# A nanobody against the helices and tail of nucleoid-associated protein KKC06_04310

A surface that mixes oily and polar side chains poses a problem of balance: a partner must displace water from the hydrocarbon without stranding the charges and amides beside it. The site on KKC06_04310, a nucleoid-associated protein from the bacterial candidate phyla, is such a surface. Its helices set methionine, isoleucine and alanine among glutamine, lysine and arginine, and they are followed by a glycine-rich tail.

The target sequence is: MFNKIKQIKDMRNQASQIKQTLAEESVHAESAGGRVNIVMDGNMETLSIEINPELLTSEKKEELENAIKEAVNSAIKKAQRAMAMKIQGMGGLNMPGL

The starting binder, a nanobody of 124 residues, is: QVQLVESGGGMVQPGGSLRLSCAASGFTSSIKFMSWVRRAPGKGPEWVSTIVLGDDFTSYADSVKGRFTISRDNAKNTLYLQMNSLKPEDTALYYCTAIASFEEGGHTITLLYWGQGTQVTVSS

A model of the two together, with the target as the first chain:
Amino acid sequence: MFNKIKQIKDMRNQASQIKQTLAEESVHAESAGGRVNIVMDGNMETLSIEINPELLTSEKKEELENAIKEAVNSAIKKAQRAMAMKIQGMGGLNMPGL
Amino acid sequence: QVQLVESGGGMVQPGGSLRLSCAASGFTSSIKFMSWVRRAPGKGPEWVSTIVLGDDFTSYADSVKGRFTISRDNAKNTLYLQMNSLKPEDTALYYCTAIASFEEGGHTITLLYWGQGTQVTVSS
Repeated sequence: MFNKIKQIKDMRNQASQIKQTLAEESVHAESAGGRVNIVMDGNMETLSIEINPELLTSEKKEELENAIKEAVNSAIKKAQRAMAMKIQGMGGLNMPGL
Repeated sequence: QVQLVESGGGMVQPGGSLRLSCAASGFTSSIKFMSWVRRAPGKGPEWVSTIVLGDDFTSYADSVKGRFTISRDNAKNTLYLQMNSLKPEDTALYYCTAIASFEEGGHTITLLYWGQGTQVTVSS
């Protein structure tokens, strides 16, 4: 009973530490020559999307859709790499024998 | 739950090679990236290498670049660490780790999992 309760507390503490730590990271991705900009944090929360108004016409619909897809996929890759690097800096978080 | 089991450790002479394996089981589709972390006697944990699942981006500690190669076999859910040109300072307990994300009640929960470790000893 006590060991199971301690395990649950440790998992919740770990998850909270990871979320808090990853929220400190942000990454930026752009596409369409800088006309689409996306910022995400290490938890992959989108913090901002900025689109140059010249892309907001019916003539530019396909270009905008492709640019958003490119920027989102790039931001996700950058956020995953930032997460990996940031968690490495957390050392032996819940490491066996510590 | 994710379970990690390392194997492939042993004793080897300086300049030798070893390949470590880490078998992952359980909710393996939730794993976002995996890493190797080592702990030498009397020292704290040292990150060795990471592979991001999905795009196979890899990263290495400066102390092992050019000598160690991280890779994985998706079909077997197995992580590898090929260690070449081993040095006495590579002697350590090597742990496999995984970061996995789960959905719970509309929230994403991210957890870090550890294996039991496999011993690598480099000595004459």

All structures and effects on binding described here are computed predictions, and none is a measurement.

In the starting model, the binder's CDR1 and CDR2 loops meet the target's C-terminal helix, CDR3 reaches from there to the N-terminal helix, and the framework holds the tail. Each candidate carries one mutation and is compared with the reference, the best design up to that point. Mutations always refer to the binder.

## CDR1 and CDR2 on the C-terminal helix

The first candidate, D55N, alters a CDR2 aspartate that forms a salt bridge with target R81. Against the target, the variant is predicted to perform worse than the reference, and it is set aside. Its pose is too uncertain for new contacts to be assigned. Asparagine has nearly the shape of aspartate but lacks its charge, which suggests that attraction to the arginine matters.

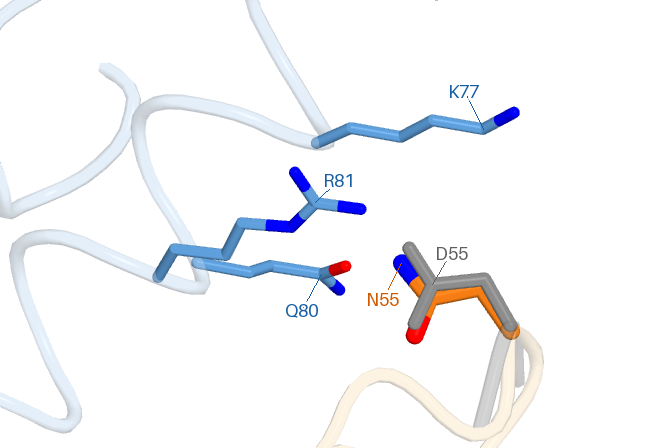
D55N is laid onto the reference's pose, with the old side chain in gray, the new one in orange and target K77, Q80 and R81 in blue. Here and below, any dashes link polar atoms that lie close in one sampled model; a bond that most other predictions lack is treated as absent in the text.

V52T puts a hydroxyl in place of a methyl on a CDR2 valine that only grazes target Q80 and A84. For this variant, the predicted strength of binding persists, and the reference stands. Threonine grazes the same residues, so a change in polarity at similar size probably counts for little.

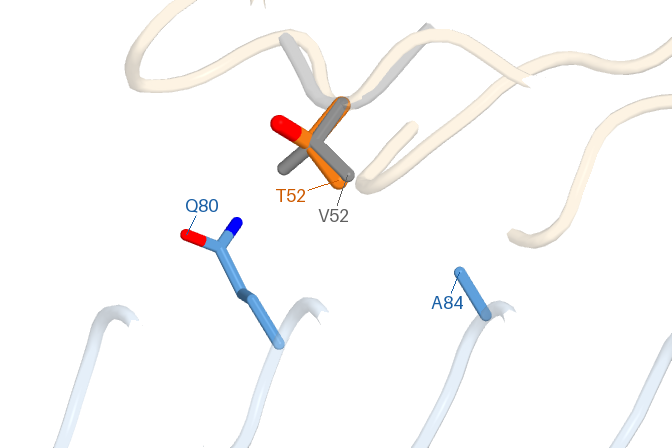
V52T is shown beside target Q80 and A84.

F33L replaces a CDR1 ring that lies against target M83, A84 and I87. With this mutation, affinity is expected to stay put, and phenylalanine is retained. Leucine keeps target M83 and A84 but loses I87, while binder T50 picks up target A84 and binder I99 picks up target M83. These neighbours may compensate for the smaller side chain.

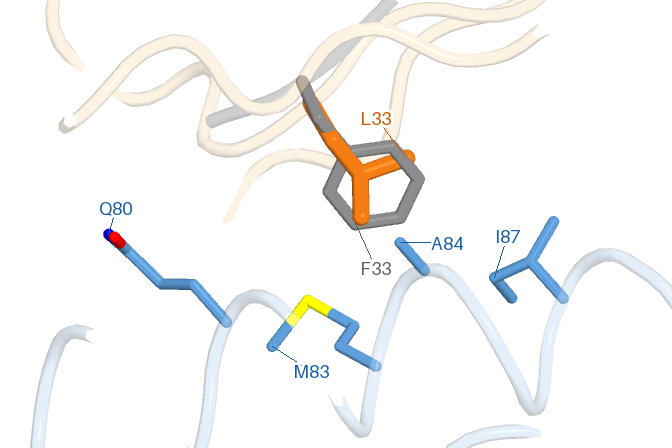
F33L is shown with target Q80, M83, A84 and I87.

## CDR3 and the N-terminal helix

A100P introduces proline at a CDR3 alanine that has no lasting contact with the target. Modelled binding comes out about equal to that of the reference, which is unchanged. Proline also stays clear of the target, and the loop appears to tolerate its restricted backbone.

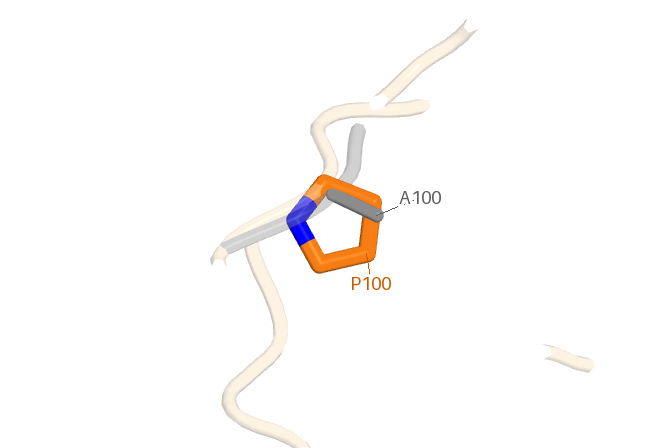
A100P is shown with no target residue near enough to draw.

L111D changes a CDR3 leucine that rests on target M11 and A15 in the N-terminal helix. This variant is predicted to perform far worse than the reference and is dropped. It cannot be placed reliably on the target, so any explanation rests on the leucine's surroundings. Methionine and alanine offer a carboxylate nothing to replace its shell of water, and the mutation probably adds that cost to the loss of hydrophobic packing.

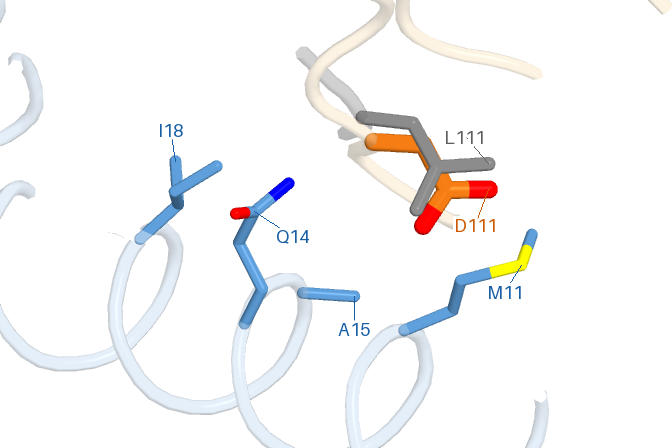
L111D is shown with target M11, Q14, A15 and I18.

T110F enlarges the adjacent CDR3 residue, a threonine in contact with target I18. The computed strength of binding grows, and this candidate becomes the reference. In place of that contact, phenylalanine reaches target L22 on the N-terminal helix, N43 in a loop and M83 on the C-terminal helix. The likely advantage is that a broad, nonpolar ring spans parts of the target that threonine is too short to connect.

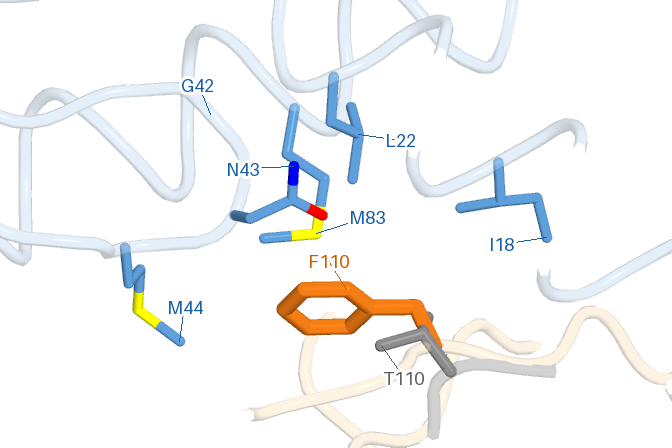
T110F is shown among target I18, L22, N43, M44 and M83.

H107R alters a CDR3 histidine that brushes target E45. Predicted affinity stays about where it is, and the mutation is not kept. Although arginine could in principle pair with glutamate, it forms no persistent contact with the target. A nearby opposite charge does not guarantee a salt bridge.

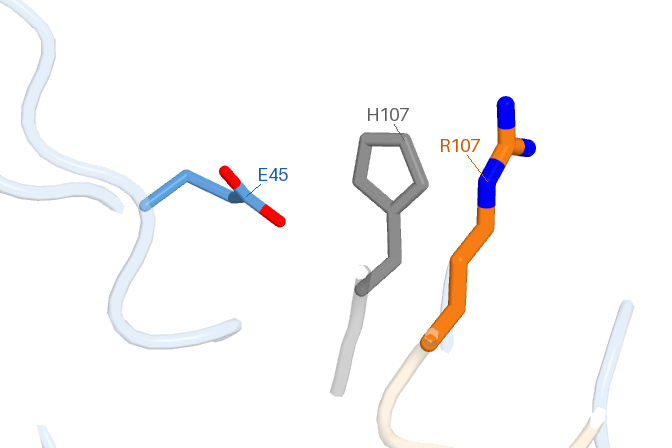
H107R is shown with target E45.

F110Y adds a hydroxyl to the CDR3 ring that now meets target L22, N43 and M83. Binding comes out about equal in the prediction, so the reference keeps phenylalanine. Tyrosine holds target L22 and M83 but not N43, and binder S59 gains a contact with target M85. The ring common to both residues is probably the useful feature.

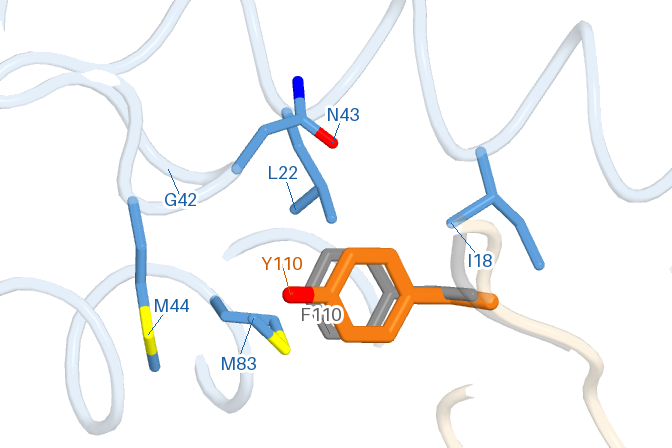
F110Y is shown among target I18, L22, N43, M44 and M83.

H107N puts a small, neutral amide in place of the histidine that skims target E45. The variant is predicted to perform on par with the reference and is not carried forward. Asparagine makes no stable target contact, although binder S59 again meets target M85. Taken with the arginine result, this suggests that binder position 107 contributes little to recognition.

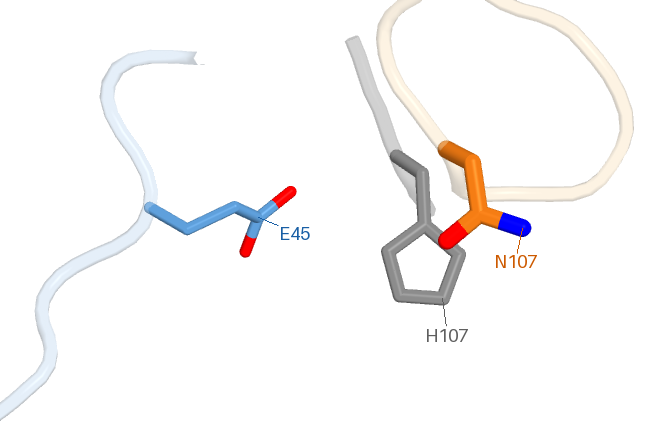
H107N is shown with target E45.

## Around target Q80 and R81

L53I moves the branch point of a CDR2 leucine in marginal contact with target Q80. The modelled strength of binding holds steady, and leucine stays. Isoleucine finds no lasting partner on the target, which implies that the original contact is worth little.

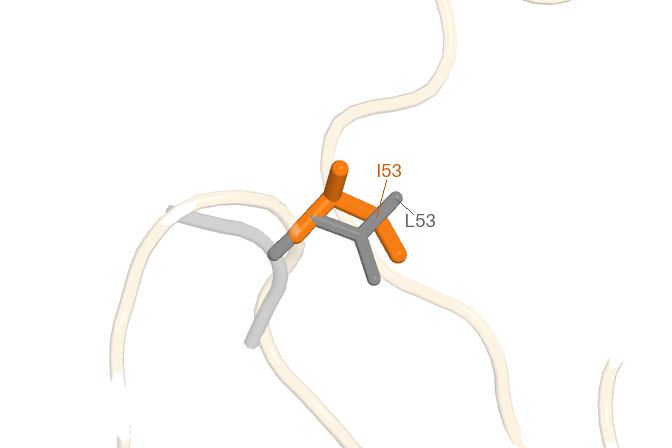
L53I is shown without target residues, as none lies close enough.

K32N shortens and neutralizes a CDR1 lysine that also just reaches target Q80. Affinity is expected to remain much the same, and the reference is unchanged. Asparagine keeps the faint contact, so the lysine's charge seems dispensable in this setting.

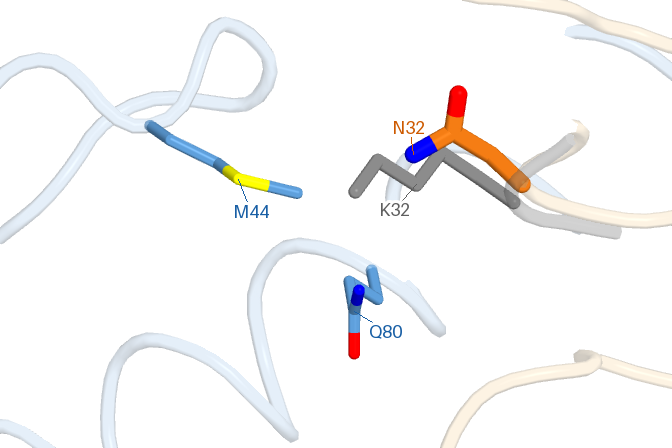
K32N is shown with target M44 and Q80.

F57H swaps the CDR2 phenyl ring lying against target R81 for a smaller, more polar imidazole. Computed binding comes out level with the reference, which retains phenylalanine. Histidine still lies against the arginine, and either flat ring can plausibly offer it a suitable face.

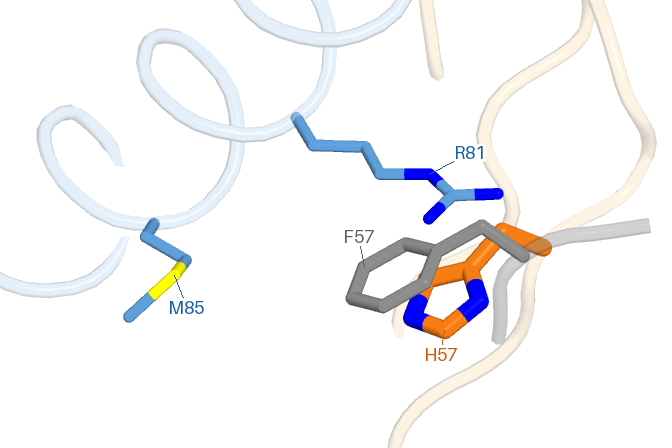
F57H is shown with target R81 and M85.

G54I adds a branched hydrocarbon at a CDR2 glycine that makes no consistent target contact. Against the target, the variant is predicted to perform better, and it becomes the reference, now carrying G54I/T110F. Isoleucine settles against target K77 and Q80. Both have polar tips on methylene stems, and covering those stems is a likely source of the gain. Replacing glycine may also make the loop less flexible.

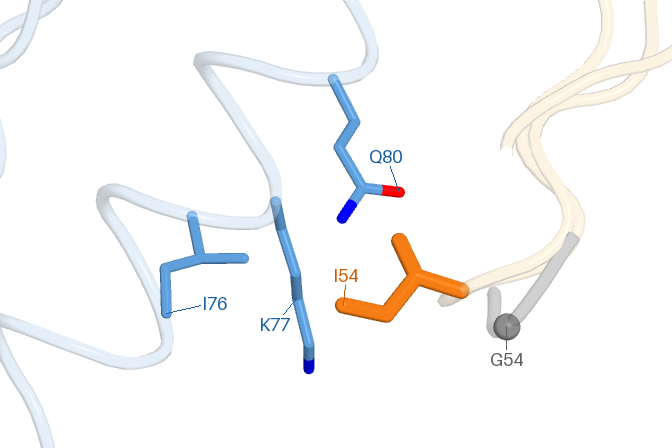
G54I is shown with target I76, K77 and Q80.

## The base of CDR3

I99L exchanges a CDR3 isoleucine that touches target I87 for its isomer. The predicted strength of binding grows greatly, and the mutation joins the reference. Leucine contacts target I18 and M83 instead, linking the two helices. Elsewhere, binder K32 gains target M83, binder V37 gains target M95 and binder I109 gains target A15, while binder L112 loses target L93.

Because the isomers are alike in volume and hydrophobicity, shape is the probable cause. Moving the branch one carbon away from the backbone may let the wider interface seat more closely.

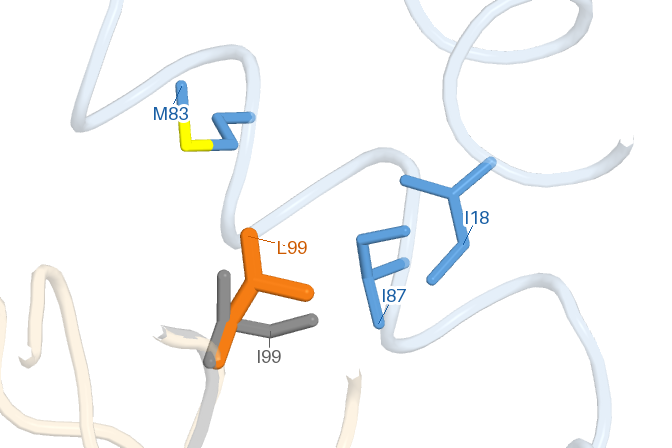
I99L is shown with target I18, M83 and I87.

## CDR2 against the basic face of the C-terminal helix

D55W places a large indole where the binder's aspartate pairs with target R81. With this mutation, affinity is expected to decrease sharply, and aspartate is retained. Tryptophan lies against target K77 and Q80 and hydrogen bonds to the latter, but the salt bridge is gone. Binder K32 also loses target M83, binder V52 loses target R81 and binder I54 loses target K77. Both neutral replacements at this position fare worse, which points to the missing charge, and here bulk probably disturbs the neighbours as well.

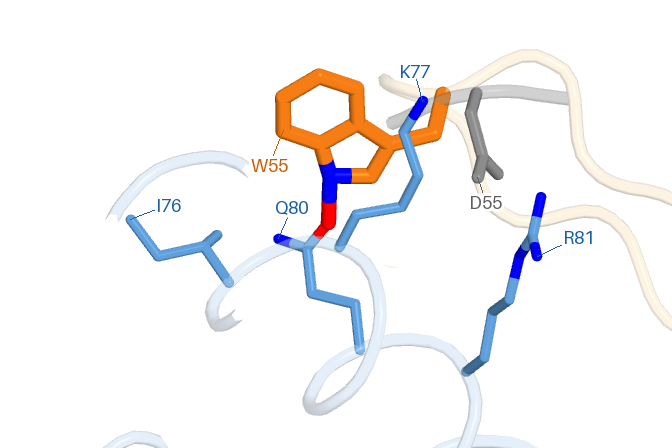
D55W is shown with target I76, K77, Q80 and R81.

F57E puts a carboxylate in place of the ring resting on target R81. Predicted binding comes out weaker than for the reference, and the candidate is set aside. Glutamate nevertheless stays against the arginine and forms a salt bridge with it, while binder P45 loses target L98. The contacts alone do not clearly explain the decline. With binder D55 already paired to that arginine, another acid may fail to repay its desolvation and the loss of the ring.

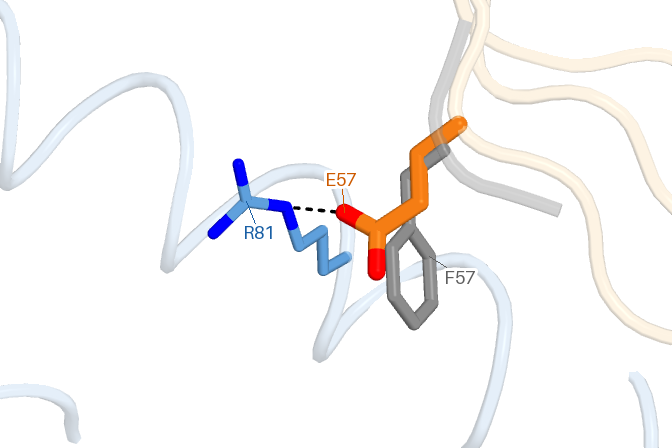
F57E is shown with target R81.

V52Y enlarges the CDR2 valine, which in the present reference sits against target Q80 and R81. The variant is predicted to perform far worse, so valine stays. Tyrosine keeps those contacts and adds target A84, but binder K32 loses target M83 and binder L99 loses target I18. Since the similarly sized threonine is tolerated in the starting design, the likely fault is bulk, which may prop the binder away from its other contacts.

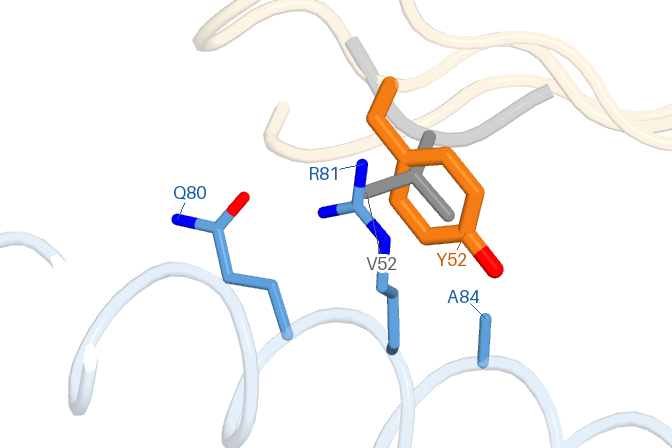
V52Y is shown with target Q80, R81 and A84.

F57Y adds a hydroxyl to the CDR2 phenylalanine that covers target R81. The computed strength of binding persists, and the reference stands. Tyrosine keeps the contact, as histidine does, supporting the inference that this position suits an aromatic face and tolerates polarity at its edge.

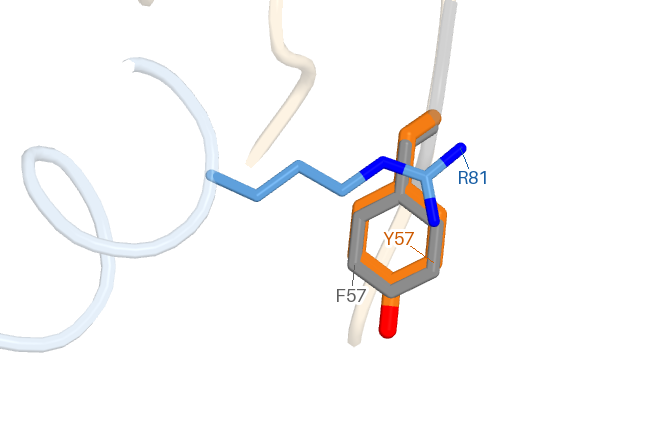
F57Y is shown with target R81.

## The whole interface

The highest-ranked design of the series carries G54I/I99L/T110F. It is predicted to bind far better than the starting nanobody, and its interface is modelled with confidence.

Its sequence is: QVQLVESGGGMVQPGGSLRLSCAASGFTSSIKFMSWVRRAPGKGPEWVSTIVLIDDFTSYADSVKGRFTISRDNAKNTLYLQMNSLKPEDTALYYCTALASFEEGGHTIFLLYWGQGTQVTVSS

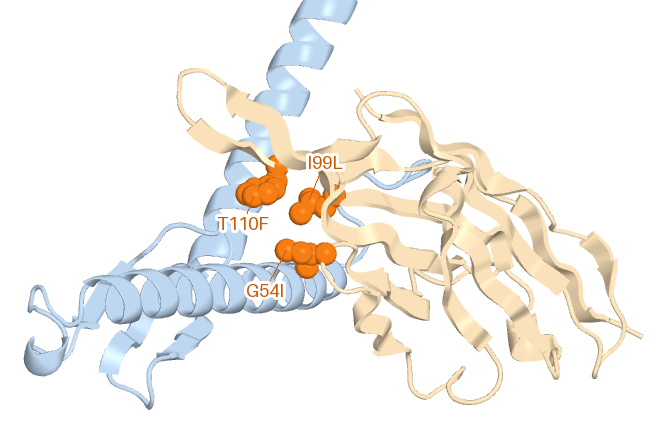
The final complex is shown with the target in pale blue, the binder in pale orange and the side chains of G54I/I99L/T110F as orange spheres.

Across the target's helices, the predictions favor a hydrophobic CDR3 of the appropriate shape. Binder position 99 prefers leucine to isoleucine, reaching target I18 and M83. Position 110 suits phenylalanine or tyrosine against target L22 and M83, and position 111 suits leucine against target M11 and A15. In CDR1, either phenylalanine or leucine at position 33 covers target M83 and A84. The binder's framework residues V37, R39, P45, Y95 and W114 gather around target M95 in the tail, although no candidate tests their importance.

On the basic face of the C-terminal helix, the predictions favor isoleucine at binder position 54 against target K77 and Q80, a compact residue at 52, and aspartate at 55 with an aromatic ring at 57 to engage target R81. Binder positions 32, 53, 100 and 107 appear indifferent to the replacements tried. The predictions disfavor a carboxylate at binder position 111, loss of the acid at 55, an acid in place of the ring at 57 and a bulky ring at 52, even where such a mutation brings a new contact of its own.